Student: A loop arginine on this target sits among the acidic residues of a nanobody's CDR3. The target is a pseudouridine synthase RsuA/RluA-like domain-containing protein from Prymnesiophyceae, and both chains are numbered sequentially, without antibody numbering.

Target: RALHVDGALLVVDKGAGLLTVPGIGEAKADCLLSRLADAGHPEVGHAAHRLDRDTSGVLALGRTPAAHRSLCVQFQERRASKRYEALVLGWPAEDAGEVDLPIGKVRRPGGAARMRVAAGAAGAEQARPSVSTWRVLERTSLPDSGVGVARVELVPVTGRAHQLRLHMEAIGHPVLGDELHGSDEAAAAAPRLCLHASALTLDHPDGRSGRVTFRSAAPF

Starting nanobody: QVQLQESGGGLVQAGGSLRLSCAASRSLSIFSTMNWYRQPPGMQRELVATIFSNGRIVYADSVKGRFTISRDRARNTVYLQMNSLKPEDTGVYYCNAFRWDDDEDYLEEYWGQGTQVTVSS

Here is the predicted structure of the unmutated complex.
């Protein structure tokens, strides 16, 4: 769904369950890029940033090579500001905080790698500094169990894969519906991953329109 | 860990042709885009041609119809065929590419060292 279209910039609201770019080993895998080409945007040659498959929300795309490069450089240099909204299991004791825990790969039995918070020297490969901030927006409870649920605003200062999900799990408040990084309880508490990219602020790639913000309300 | 190396530059008379090559140290499939830029003497780098991973190609207006970008996936090489060269095409030509870092949600930019093209009148 398009949120904004001009000569240089396309901004969309990505649905949950859709890859941003094709998966490894499939040149024509169903993803946001292939759907945009089919929907009349073949000028979008590639994405400049990505969201997890199950994460929904705002995603910006360049309609020209210059715009694409501008976006890529902005994300690489952390000049784009991203804000997310999530539902997490439990009530954080504080109203806001920062998670500064490095994230790397851990090789599992059977050879598959998975992103994990690097706890000391325990097998994580190429751990890099990873920082997220969070702020509680609302505290409620699950109707059946009475277990606390918090709506939180999340800001990824760095952009490691699955960073927000990993960081919230690491502080004991996994994102609801997270089947990969959450507890069985958190995964069962919602029918989808409750993580949404609610705002994106960047310098408009046309070089003339200045700094712009695009928003999408969380669908949960 | 990703290296880009340009070759094929040199001195050529106006109206002539050159073919530039950009050899990548990794499979071309890892790149979302590969680009040629040029930097004329005393000026900023400017985009010349782009090839996206899906094969879509875009040229700067100043070179359209004279330059052709192409790729050879088997040799991990991107080419820029430059025909009908003009003195204003003089400059250092750079290969540029973007790839996904395996573990990041953003792309990394890579540049080659550049190759000099001089077009005499």

Tutor: That arginine is R50. All structures and binding outcomes here are computational predictions, not measurements. Each round is compared with the parent sequence, the best design so far.

Student: The first round is Y106E. What happens when this CDR3 tyrosine, resting against the target's helical F75 and Q76, becomes acidic?

Tutor: Predicted affinity falls. Glutamate still meets F75 and forms a salt bridge with target K82, but loses Q76. The charge pair apparently cannot replace the ring.

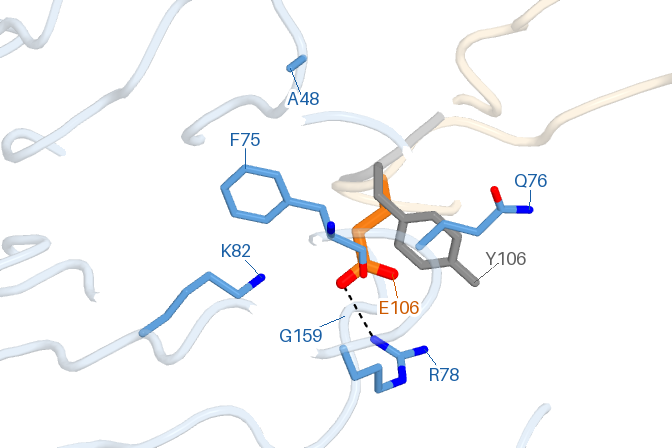
Y106E near target F75, Q76 and K82, with the old side chain gray, the new one orange and target residues blue. Each close-up shows one of several predicted models, with close polar atoms joined by dashes; the text goes by what most predictions agree on, which may be fewer bonds.

Student: And F52K, where the CDR2 phenylalanine lies against target G45 and P65?

Tutor: Predicted affinity falls sharply, and no reliable binding arrangement emerges. Glycine and proline offer a surface for a ring, but probably little to compensate a charge.

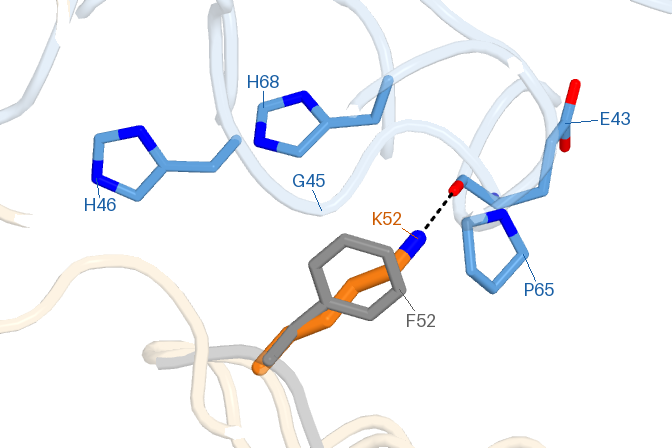
F52K near target G45, H46 and P65.

Student: V58, also in CDR2, touches target P65 too. What about V58L?

Tutor: It comes out far behind in the prediction. The complex is too uncertain for contacts to explain why so modest a substitution costs so much.

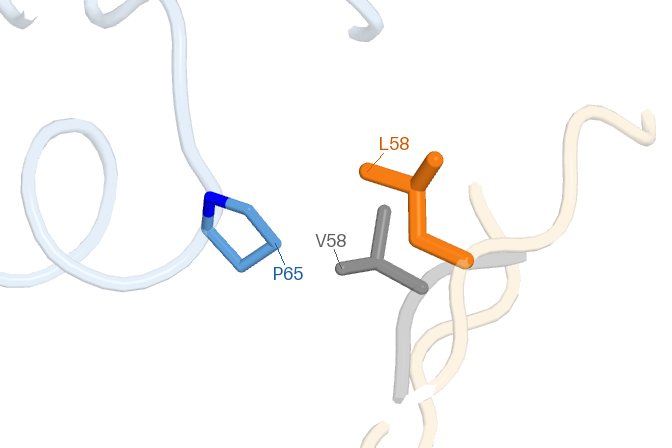
V58L beside target P65.

Student: How does Y106L fare, replacing the ring on target F75 and Q76 with leucine?

Tutor: It is expected to hurt badly, leaving no dependable model of the complex. Hydrophobicity alone seems insufficient here.

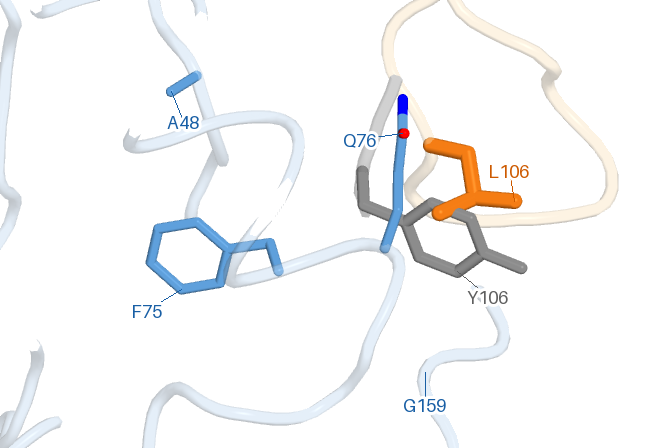
Y106L near target F75 and Q76.

Student: In CDR1, S32 touches the target's loop residue H46. What does S32V do?

Tutor: Predicted affinity rises, so it enters the parent sequence. Valine keeps the H46 contact, and binder E104 gains a hydrogen bond to the target's R160 backbone. A small nonpolar group may sit better against the histidine ring.

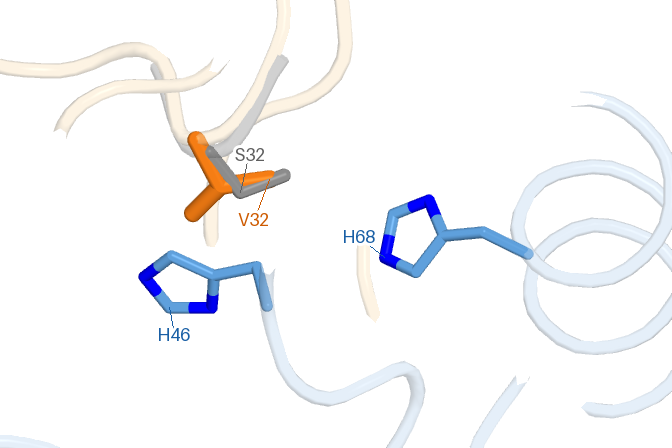
S32V near target H46 and H68.

Student: What about V58I, at the valine against target P65?

Tutor: Predicted affinity decreases. Isoleucine still reaches P65, but binder F52 no longer does, so the substitution may disturb how these neighbors share the proline.

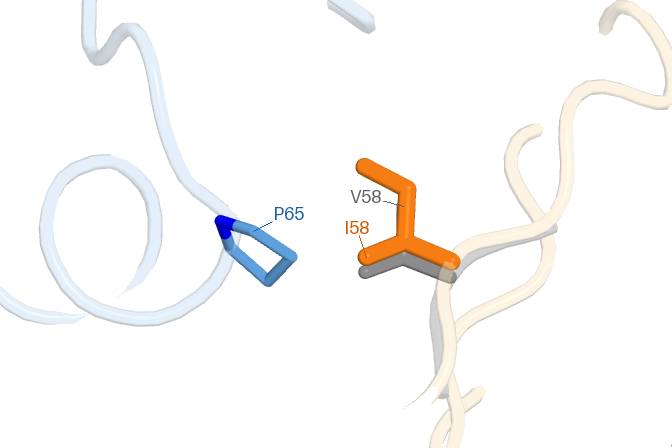
V58I beside target P65.

Student: L107 in CDR3 nestles against target A48 and C72. And L107G?

Tutor: It comes out well behind in the prediction. Glycine only grazes A48 and Q76, and binder R56 lets go of target E43. Removing the side chain probably leaves a gap and loosens the loop.

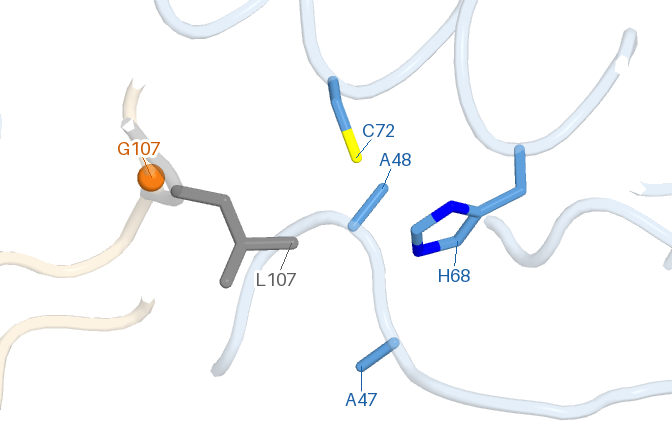
L107G near target A48 and C72.

Student: How about V32N, where valine now meets target H46?

Tutor: Predicted affinity drops steeply. Yet asparagine hydrogen-bonds to target H46, H68 and the A47 backbone. Those bonds may not repay the cost of stripping water from an amide, and binder E104 loses its bond to the R160 backbone.

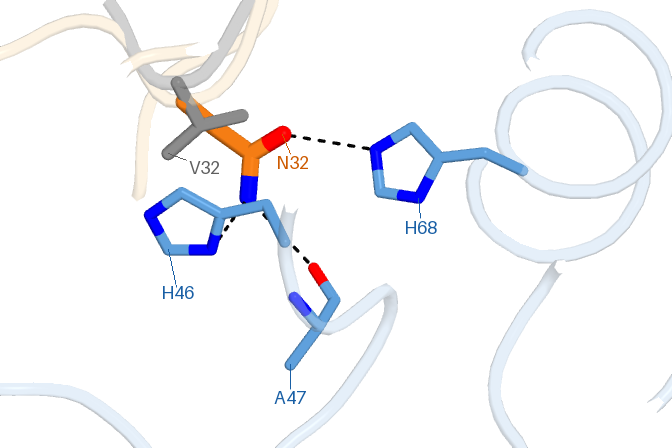
V32N near target H46, A47 and H68.

Student: What does L107F make of leucine's place by target A48 and C72?

Tutor: Predicted affinity is essentially unchanged, and leucine stays. The ring contacts target A47, A48 and H49, while binder W100 loses A47 and H49. It seems to redistribute packing without improving it.

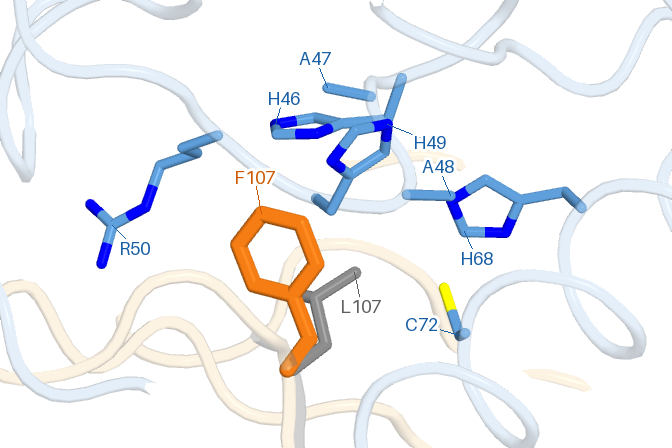
L107F near target A47, A48, H49 and C72.

Student: T50 in the binder's CDR2 also leans on target P65. What follows from T50M?

Tutor: It is expected to hurt. Methionine keeps P65, but binder F52 trades the proline for target H46, perhaps nudged aside by the longer chain.

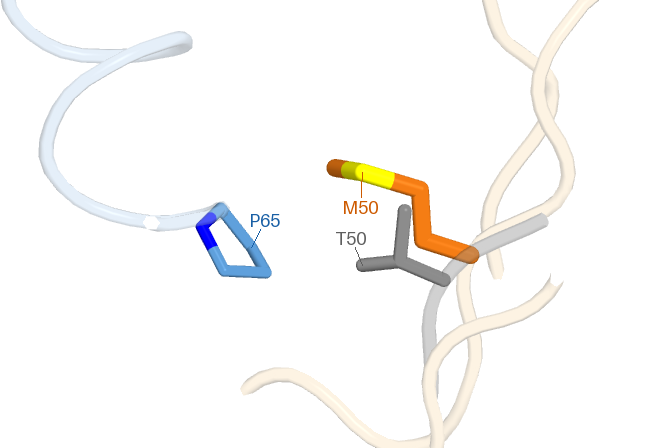
T50M beside target P65.

Student: W100 in CDR3 spreads over target V21 and the loop from H46 to R50. And W100Y?

Tutor: Predicted affinity decreases. Tyrosine retains V21, H46 and R50 but loses A47, A48 and H49. The smaller ring probably cannot cover the same surface.

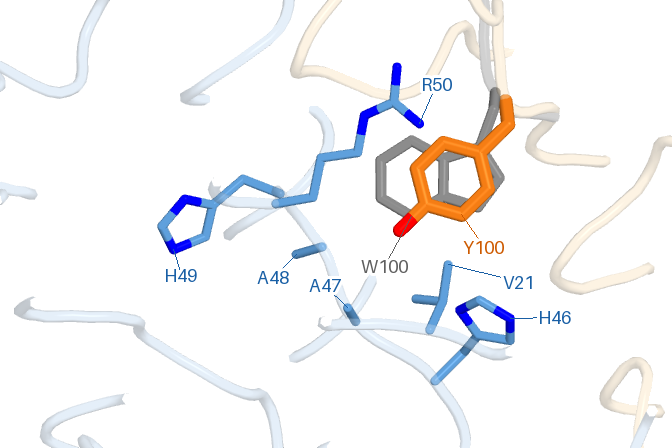
W100Y near target V21 and H46 through R50.

Student: F98, in CDR3, rests on the target helix at R69 and C72. What about F98Y?

Tutor: Predicted affinity plunges, and the nanobody can no longer be placed with confidence. The added hydroxyl may lack room or a partner, though no contacts confirm that.

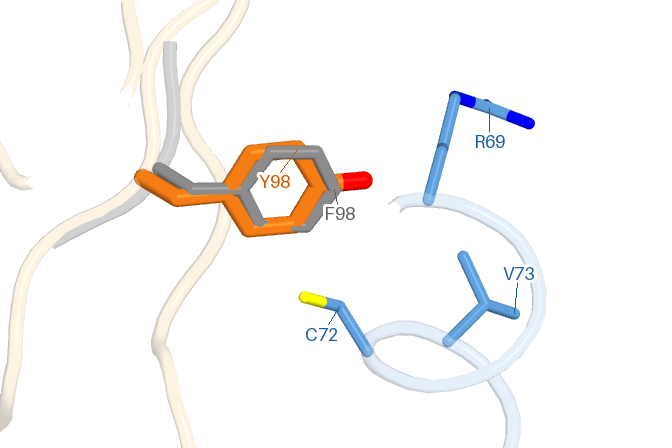
F98Y near target R69, C72 and V73.

Student: D101 in CDR3 forms a salt bridge with target R128. How does D101I do?

Tutor: It comes out ahead in the prediction and is carried forward. Isoleucine merely brushes target R50 and R128, so the gain is probably indirect. Binder D102 gains a backbone hydrogen bond to target R160 and binder D105 pairs with target K82, although binder D103 loses its salt bridge to R160.

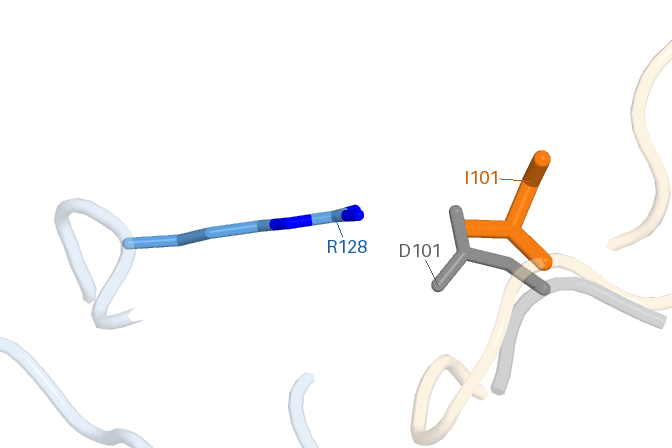
D101I beside target R128.

Student: What about Y106F, at the tyrosine against target F75 and Q76?

Tutor: Predicted affinity holds about level, so tyrosine stays. Phenylalanine keeps both contacts. Taken with the glutamate and leucine results, this suggests the ring matters and the hydroxyl is dispensable.

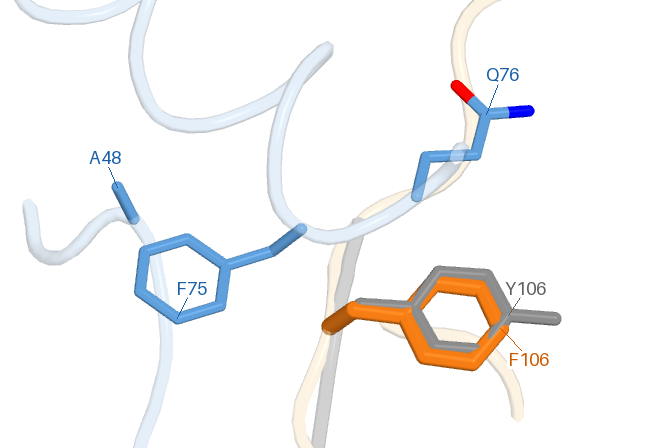
Y106F near target F75 and Q76.

Student: D105 in CDR3 has that salt bridge to target K82, plus backbone hydrogen bonds with R50 and G159. And D105V?

Tutor: Predicted affinity increases, and valine joins the parent sequence. The salt bridge goes, but the backbone bonds remain and valine presses against R50 and G159. Its branched shape may steady the backbone, and it is cheaper to bury than a carboxylate.

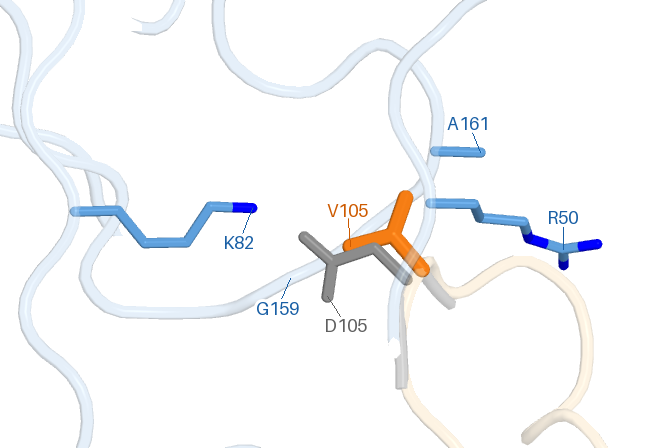
D105V near target R50, K82 and G159.

Student: What does V58F do at the valine touching target P65?

Tutor: The prediction shows no real change, and valine is retained. The ring contacts P65, and binder F52 gains target H68. Since phenylalanine is tolerated while leucine and isoleucine are not, shape probably matters more than size.

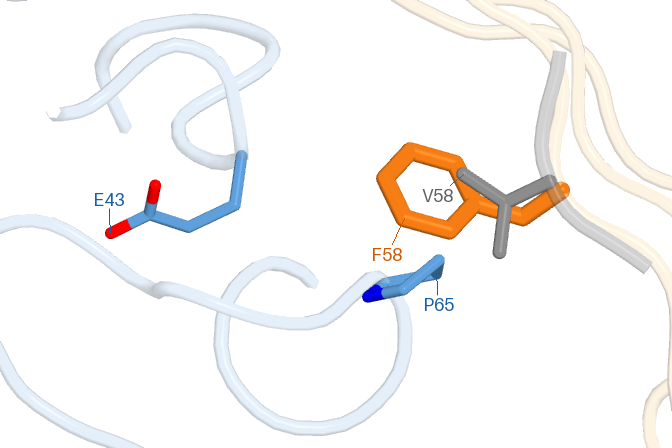
V58F near target E43 and P65.

Student: Which design is best overall?

Tutor: The one combining S32V, D101I and D105V. It comes out far ahead of the start in the prediction, with a confidently modelled interface.

Final nanobody: QVQLQESGGGLVQAGGSLRLSCAASRSLSIFVTMNWYRQPPGMQRELVATIFSNGRIVYADSVKGRFTISRDRARNTVYLQMNSLKPEDTGVYYCNAFRWIDDEVYLEEYWGQGTQVTVSS

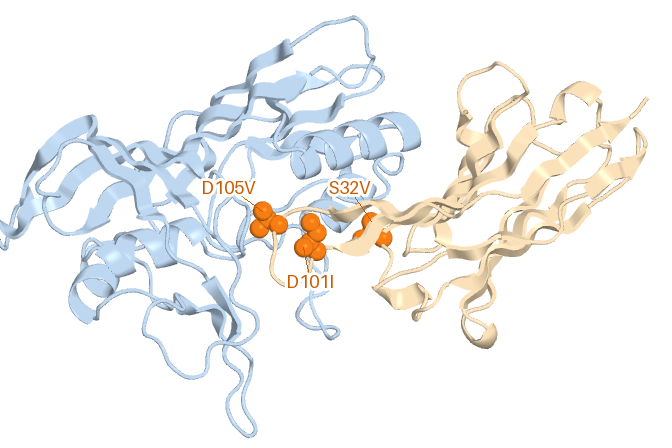
The whole final complex, with the target pale blue, the binder pale orange and side chains that differ from the start as orange spheres.

Student: So what does this target want from a binder?

Tutor: The predictions favor aromatic rings at key binder positions: W100 across the target's H46 to R50 loop, F98 on R69 and C72, F52 on G45 and P65, and tyrosine or phenylalanine at 106 against F75. Binder position 107 needs hydrophobic bulk near target A48, while valine suits 32 beside H46. Around target P65, they favor keeping binder T50, with valine or phenylalanine at 58.

In CDR3, they favor isoleucine at 101 and valine at 105 over aspartate, with the backbone bonds to target R50 and G159 intact. Binder D103, E104 and E109 keep salt bridges to target K105, R128 and R160, and R69, respectively, though no substitution tests their worth.

They disfavor lysine at binder position 52, asparagine at 32, tyrosine at 98 or 100, glycine at 107, glutamate or leucine at 106, methionine at 50, and leucine or isoleucine at 58. An extra hydrogen bond or salt bridge is not, by itself, expected to help.